# Changing a helical minibinder against a YokE-like PH domain-containing protein

The target was a YokE-like PH domain-containing protein from Chloroflexota, possibly a single domain of it.

Target sequence: MDSIPVRFPEIYQGLADAEGVLRISSDALTLEYQVKDNLIGVVKSGVSTAVIPFDHIDEVDFRSKFLWTSLNIRVDSMQIVGDVPGAKQGAIKLKIPRRYKREAAEIAHEASIRSSQSKLDRLEGDADAL

Starting binder sequence: NEDSEDEEERRYLEEMINQLVRIIRALVIIRKLIAKATNAEKIKKAKRIKKALIEELEILMKQIKQMIKEQD

Every structure and every effect on binding described here was predicted by computer, and none was measured.

Trial 1. Changing Ile59→Thr in the binder's second helix brought a predicted loss of affinity. Ile59 had no consistent contact with the target, yet the variant could not be placed reliably, so the contacts did not explain the loss. The starting design remained the running best.

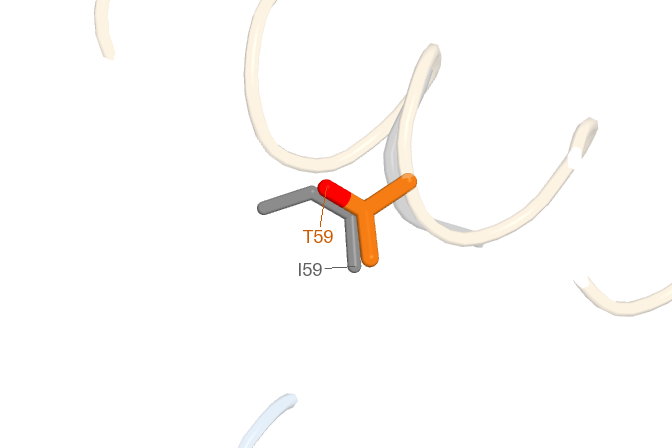
Ile59→Thr overlaid on the earlier pose, with the old side chain gray and the new one orange; target residues, blue in these close-ups, are too distant to appear here. Here and below, any dashes link polar atoms that lie close in one sampled model; only those that persist from model to model count as bonds in the text.

Trial 2. Tyr12→Ser, Met16→Leu, Ile49→Arg and Ala52→Ile, compared with the running best, produced looser predicted binding. Tyr12 had rested against the target's Glu106, His109, Glu110 and Ile113, while Met16 had no regular partner. On the second helix, Ile49 had lain against the target's Asp126, Ala127 and Leu130, and Ala52 against Leu123. No dependable pose emerged. Losing a ring or putting charge into a largely nonpolar contact could each have hurt, but the changes could not be judged separately.

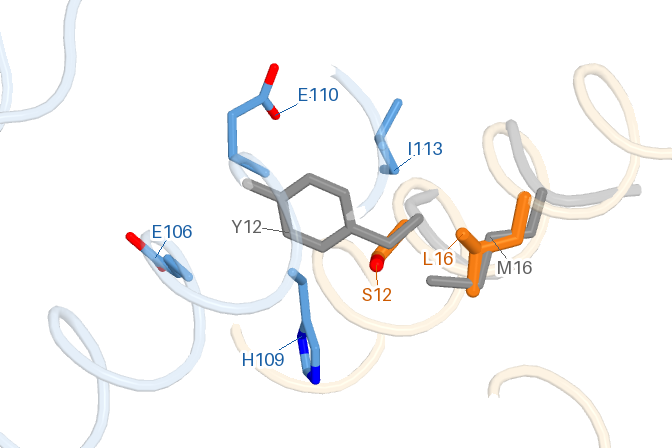
Tyr12→Ser and Met16→Leu overlaid on the earlier pose, with target Glu106, His109, Glu110 and Ile113.

Trial 3. With Tyr12→His alone, affinity for the target was expected to decrease. Histidine kept a ring at this first-helix position, but the binder's placement became uncertain. The smaller, more polar ring may have covered the target's surface around His109 and Ile113 less well than tyrosine had.

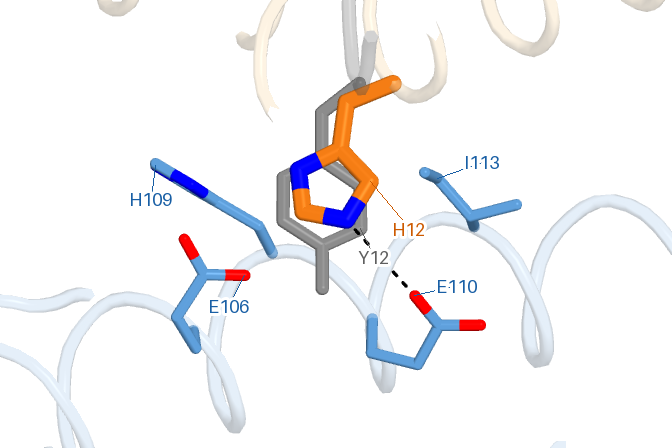
Tyr12→His beside target Glu106, His109, Glu110 and Ile113.

Trial 4. For Ala52→Thr, Lys62→Arg, Met67→Tyr and Glu70→Ile, the prediction was a loss of affinity. These second-helix positions had supplied packing on the target's Leu123, a salt bridge to Glu59, packing on His109 and a glancing contact with Phe62, respectively. Arginine kept the positive charge a salt bridge needs, but the variant had no reliable pose in which to check that pairing or find the culprit.

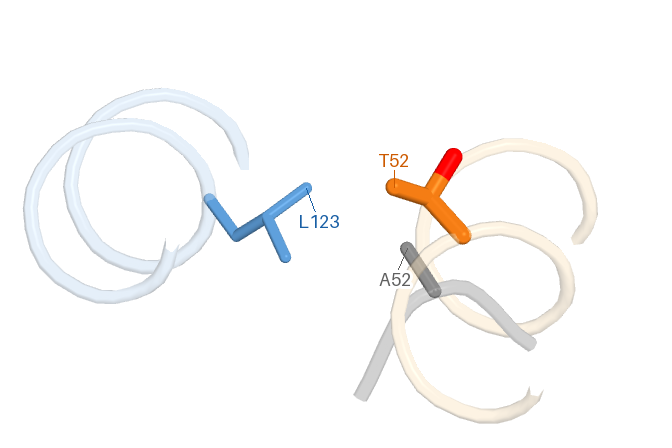
Ala52→Thr beside target Leu123.

Trial 5. Glu5→Leu, Ile23→Lys, Gln66→Asn and Met67→Phe gave weaker modelled binding than the running best. Glu5 had leaned on the target's Arg102 and Ile23 on Leu120, while Gln66 had grazed Asp61 and Met67 had met His109. The new arrangement was unresolved. A charged lysine seemed a poor neighbor for Leu120, though any of the other changes could have contributed.

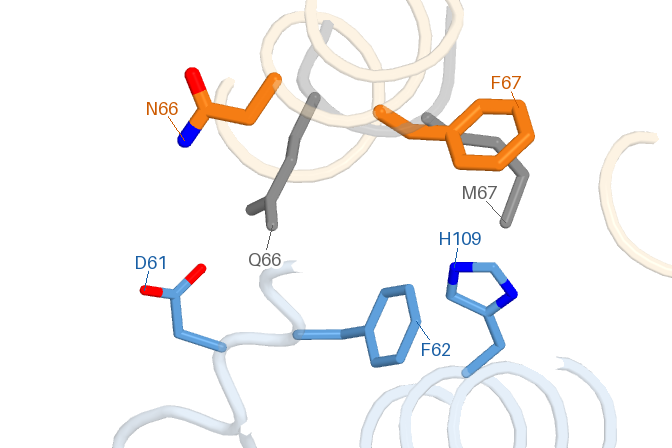
Met67→Phe and Gln66→Asn overlaid on the earlier pose, with target Asp61, Phe62 and His109.

Trial 6. After Glu56→Trp, the expectation was that affinity would fall. Glu56, on the binder's second helix, had lain against the target's Lys119, and the tryptophan variant found no convincing position on the target. The large, rigid ring may have been too bulky for the space between the helices.

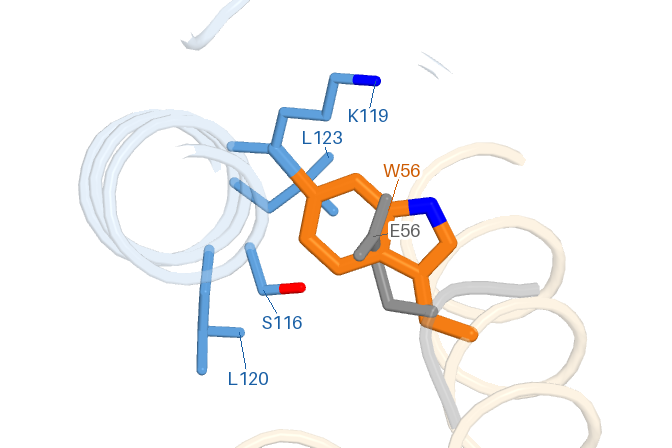
Glu56→Trp among target Ser116, Lys119, Leu120 and Leu123.

Trial 7. Ile49→Leu, Ala52→Leu, Lys62→Ile and Glu70→Phe carried a predicted drop in affinity. The changes reshaped the side chains facing the target's Leu130 and Leu123, removed the charge that had paired with Glu59, and put a ring where the binder had brushed Phe62. The pose was too uncertain to assign blame, but making the second helix more hydrophobic was evidently not enough.

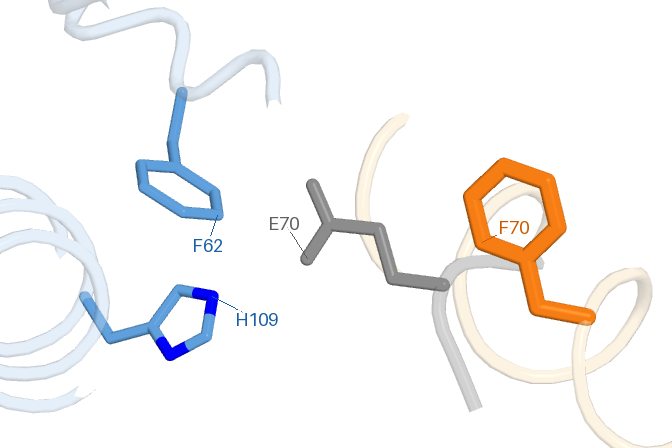
Glu70→Phe overlaid on the earlier pose, with target Phe62 and His109.

Trial 8. Arg22→Phe, set against the running best, loosened predicted binding. From the first helix, Arg22 had packed on the target's Leu120 and formed salt bridges with Asp121 and Glu124. Arginine suits such a mixed site because it has a nonpolar stem and a positive tip. The variant lacked a trustworthy pose, plausibly because phenylalanine could offer packing but no charge.

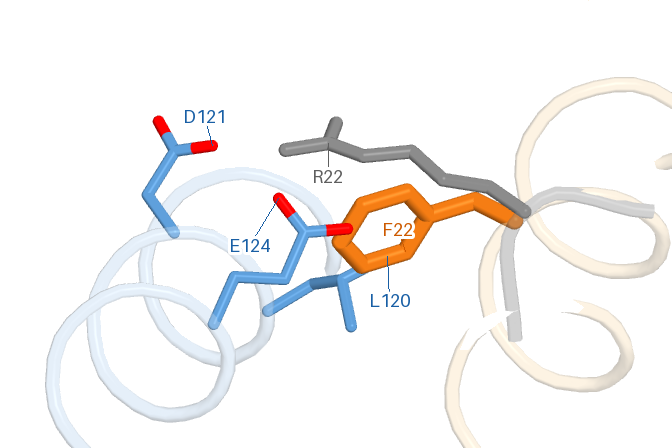
Arg22→Phe overlaid on the earlier pose, with target Leu120, Asp121 and Glu124.

Trial 9. Given Ala46→Leu, affinity was computed to decline. Ala46, on the second helix, had only skimmed the target's Leu130. A longer side chain might have extended that contact, but the model could no longer settle on a placement. Crowding was one possibility, though the contacts gave no clear reason.

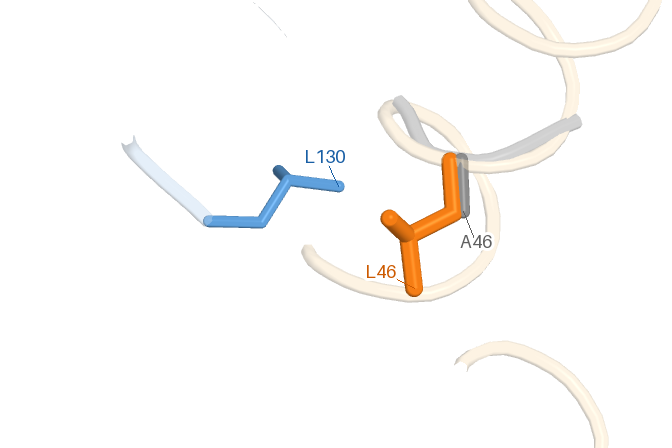
Ala46→Leu overlaid on the earlier pose, with target Leu130.

Trial 10. The forecast for Tyr12→Lys was reduced affinity. Lysine offered a positive charge near the target's Glu106 and Glu110, but no reliable complex resulted. Together with the histidine trial, this suggested that tyrosine's broad packing surface mattered more here than a chance to pair charges.

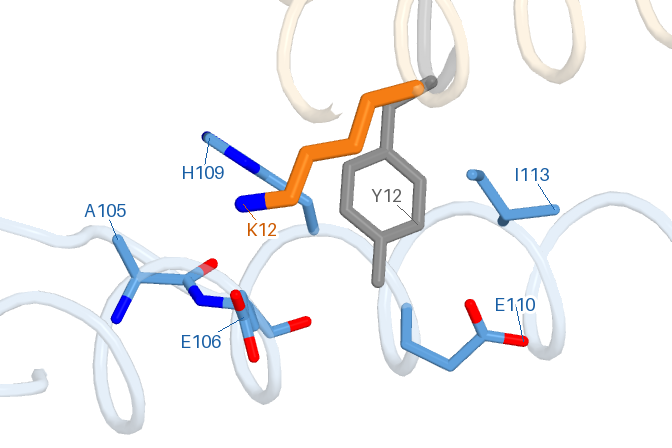
Tyr12→Lys overlaid on the earlier pose, with target Ala105, Glu106, His109, Glu110 and Ile113.

Trial 11. Ala26→Leu, compared with the running best, produced far tighter predicted binding. Ala26, a helical turn beyond the binder's Arg22, had made no lasting contact, whereas leucine reached the target's Glu124. Glutamate has nonpolar carbons beneath its charged end, and covering them probably extended the packed surface. Elsewhere, the binder's Gln19 gained packing on the target's Leu120 and Tyr12 lost it on Glu106, hinting at a small shift in the fit. The change was carried forward.

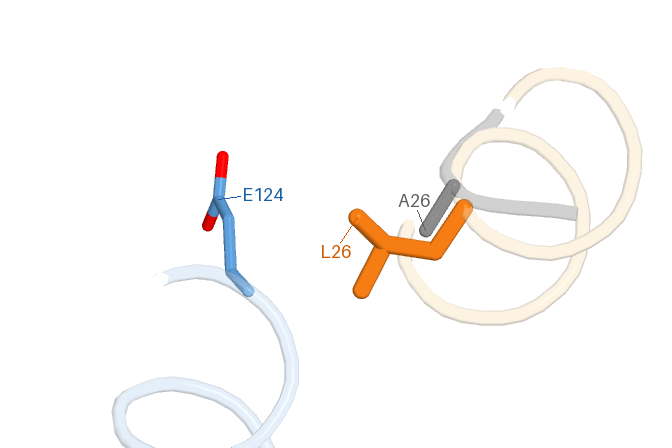
Ala26→Leu beside target Glu124.

Trial 12. With Asn1→Ser, affinity was expected to stay about the same. Asn1, in the loop at the binder's tip, had made only marginal contact with the target's Arg102, and serine made none consistently. This side chain apparently contributed little, and the change was not kept.

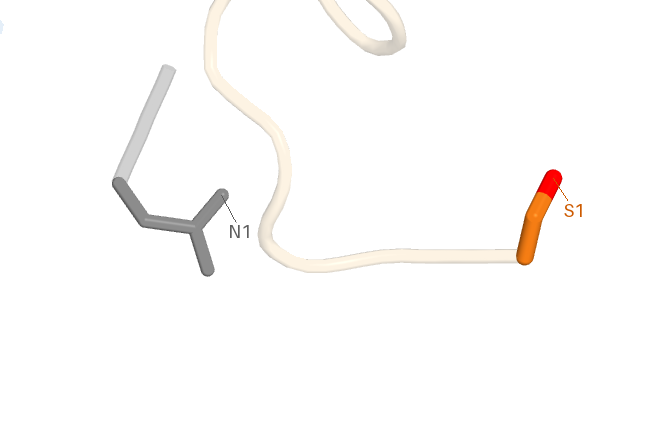
Asn1→Ser, with the old binder overlaid on the new pose and no target residue near enough to draw.

Trial 13. Ile23→Leu, Leu26→Phe, Lys45→Met and Leu53→His came with a large predicted loss of affinity. The old side chains had packed on the target's Leu120, Glu124, Leu130 and Leu123, respectively, so the whole group faced one stretch of target helix. The variant could not be positioned with any assurance. Polar histidine against Leu123 and a bulky ring at position 26 were both suspects, but neither was tried alone. The Ala26→Leu design remained the running best.

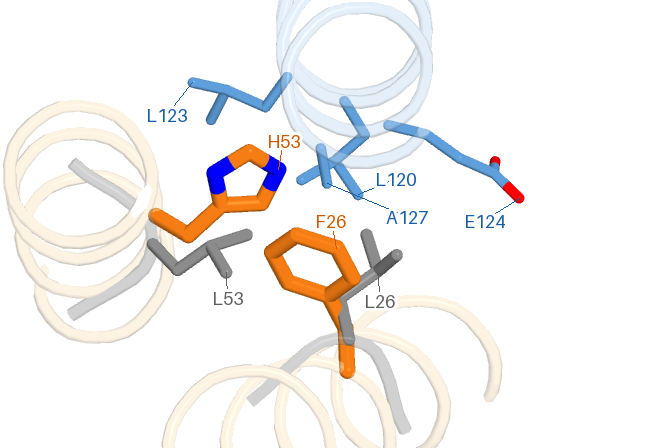
Leu26→Phe and Leu53→His overlaid on the earlier pose, with target Leu120, Leu123, Glu124 and Ala127.

Trial 14. Glu15→Ala tightened modelled binding relative to the running best. Both side chains packed on the target's Ile113 from the first helix, so alanine kept the contact while shedding a charge. That may have suited the nonpolar isoleucine and eased repulsion from the target's Glu110, which had been close to Glu15 in the starting design. The binder's Gln19 gained a hydrogen bond to the target's Ser116 but left Leu120. The binder's Arg11 also lost a salt bridge to Glu110, and Met67 lost its contact with His109. Despite these losses, the variant became the running best.

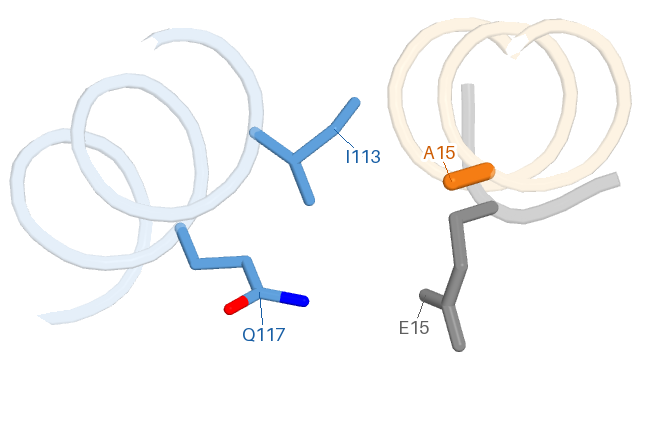
Glu15→Ala beside target Ile113 and Gln117.

Trial 15. With Ala52→Gly, Glu56→Leu, Ile59→Thr and Met67→Phe, affinity was predicted to increase. Glu56 had packed on the target's Lys119 and formed a salt bridge with it. Leucine gave up the bridge but packed on Ser116, Lys119 and Leu120, perhaps fitting where tryptophan had been too large. Gly52 only grazed the target's Leu123, on which alanine had packed. Position 59 brushed the target's Asp58 both before and after, and position 67 had no steady partner either way. Meanwhile, the binder's Gln19 traded packing on the target's Gln117 for a hydrogen bond to it, gained another to the backbone of Ile113, and returned to Leu120.

Leu56 was an appealing explanation, but no variant isolated it. Ile59→Thr had been unfavorable alone in the starting design, so its effect may have depended on context or been outweighed. All four changes were carried forward.

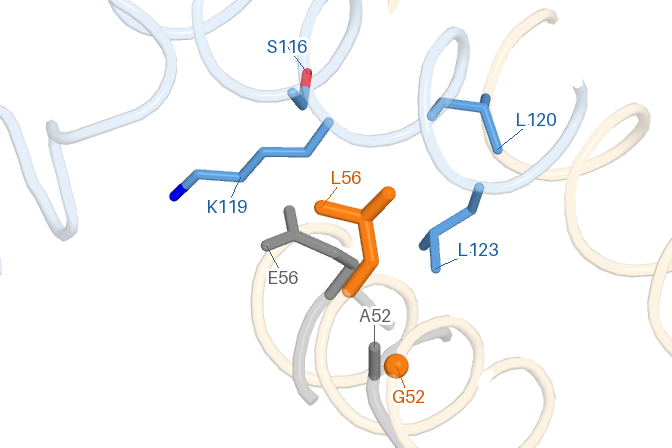
Glu56→Leu and Ala52→Gly with target Ser116, Lys119, Leu120 and Leu123.

Trial 16. For Ser4→Tyr, Glu8→Leu, Tyr12→Val and Gly52→Tyr, the model pointed to a loss of affinity. The hydrogen bond from position 4 moved from the target's Arg102 to Glu106. Leu8 still packed on the target's Glu106 and removed a like-charge pairing with it, but gave up the hydrogen bond to His109. Val12 still met His109 and Ile113, and Tyr52 packed on Leu123, while the binder's Gln19 lost Leu120. The lost contacts and the smaller side chain at position 12 may have outweighed the gains, though the causes could not be separated. None of these changes was kept.

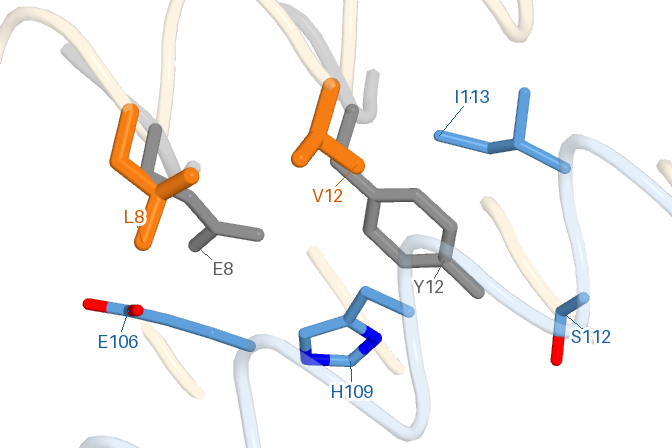
Tyr12→Val and Glu8→Leu with target Glu106, His109, Ser112 and Ile113.

The best design overall came from trial 15 and carried Glu15→Ala, Ala26→Leu, Ala52→Gly, Glu56→Leu, Ile59→Thr and Met67→Phe. It was predicted to bind far better than the starting design, with a confidently modelled interface.

Final binder sequence: NEDSEDEEERRYLEAMINQLVRIIRLLVIIRKLIAKATNAEKIKKAKRIKKGLIELLETLMKQIKQFIKEQD

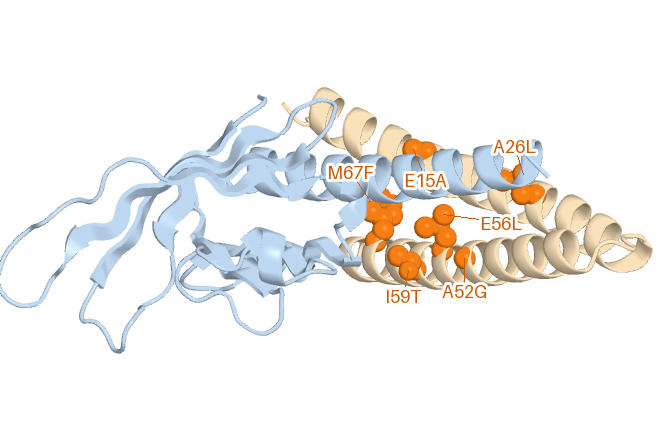
The final complex, with the target pale blue, the binder pale orange and the side chains that differ from the start as orange spheres.

Against this target, the predictions favored a binder lying along the helical face that begins at Arg102 and leads to Leu130. On the binder's first helix, they favored leucine at 26 against the target's Glu124, arginine at 22 spanning Leu120, Asp121 and Glu124, small uncharged alanine at 15 against Ile113, and tyrosine at 12 over His109 and Ile113. The binder's Gln19 added hydrogen bonds and packing, though it was never varied.

Other positions had less direct support, having changed only in groups. The favored design set medium-sized aliphatic side chains, Ile23, Ile49, Leu53 and Leu56, against the target's Leu120, Leu123 and Leu130. At the edges, it kept the binder's Ser4 and Glu8 hydrogen-bonded to the target's Arg102 and His109, and its Lys62 paired with the target's Glu59.

The predictions argued against histidine or lysine at binder position 12, phenylalanine at 22, leucine at 46 and tryptophan at 56. Added hydrophobic bulk was no general remedy, and was favored where a moderate side chain could reach the target while the arginine's salt bridges stayed in place.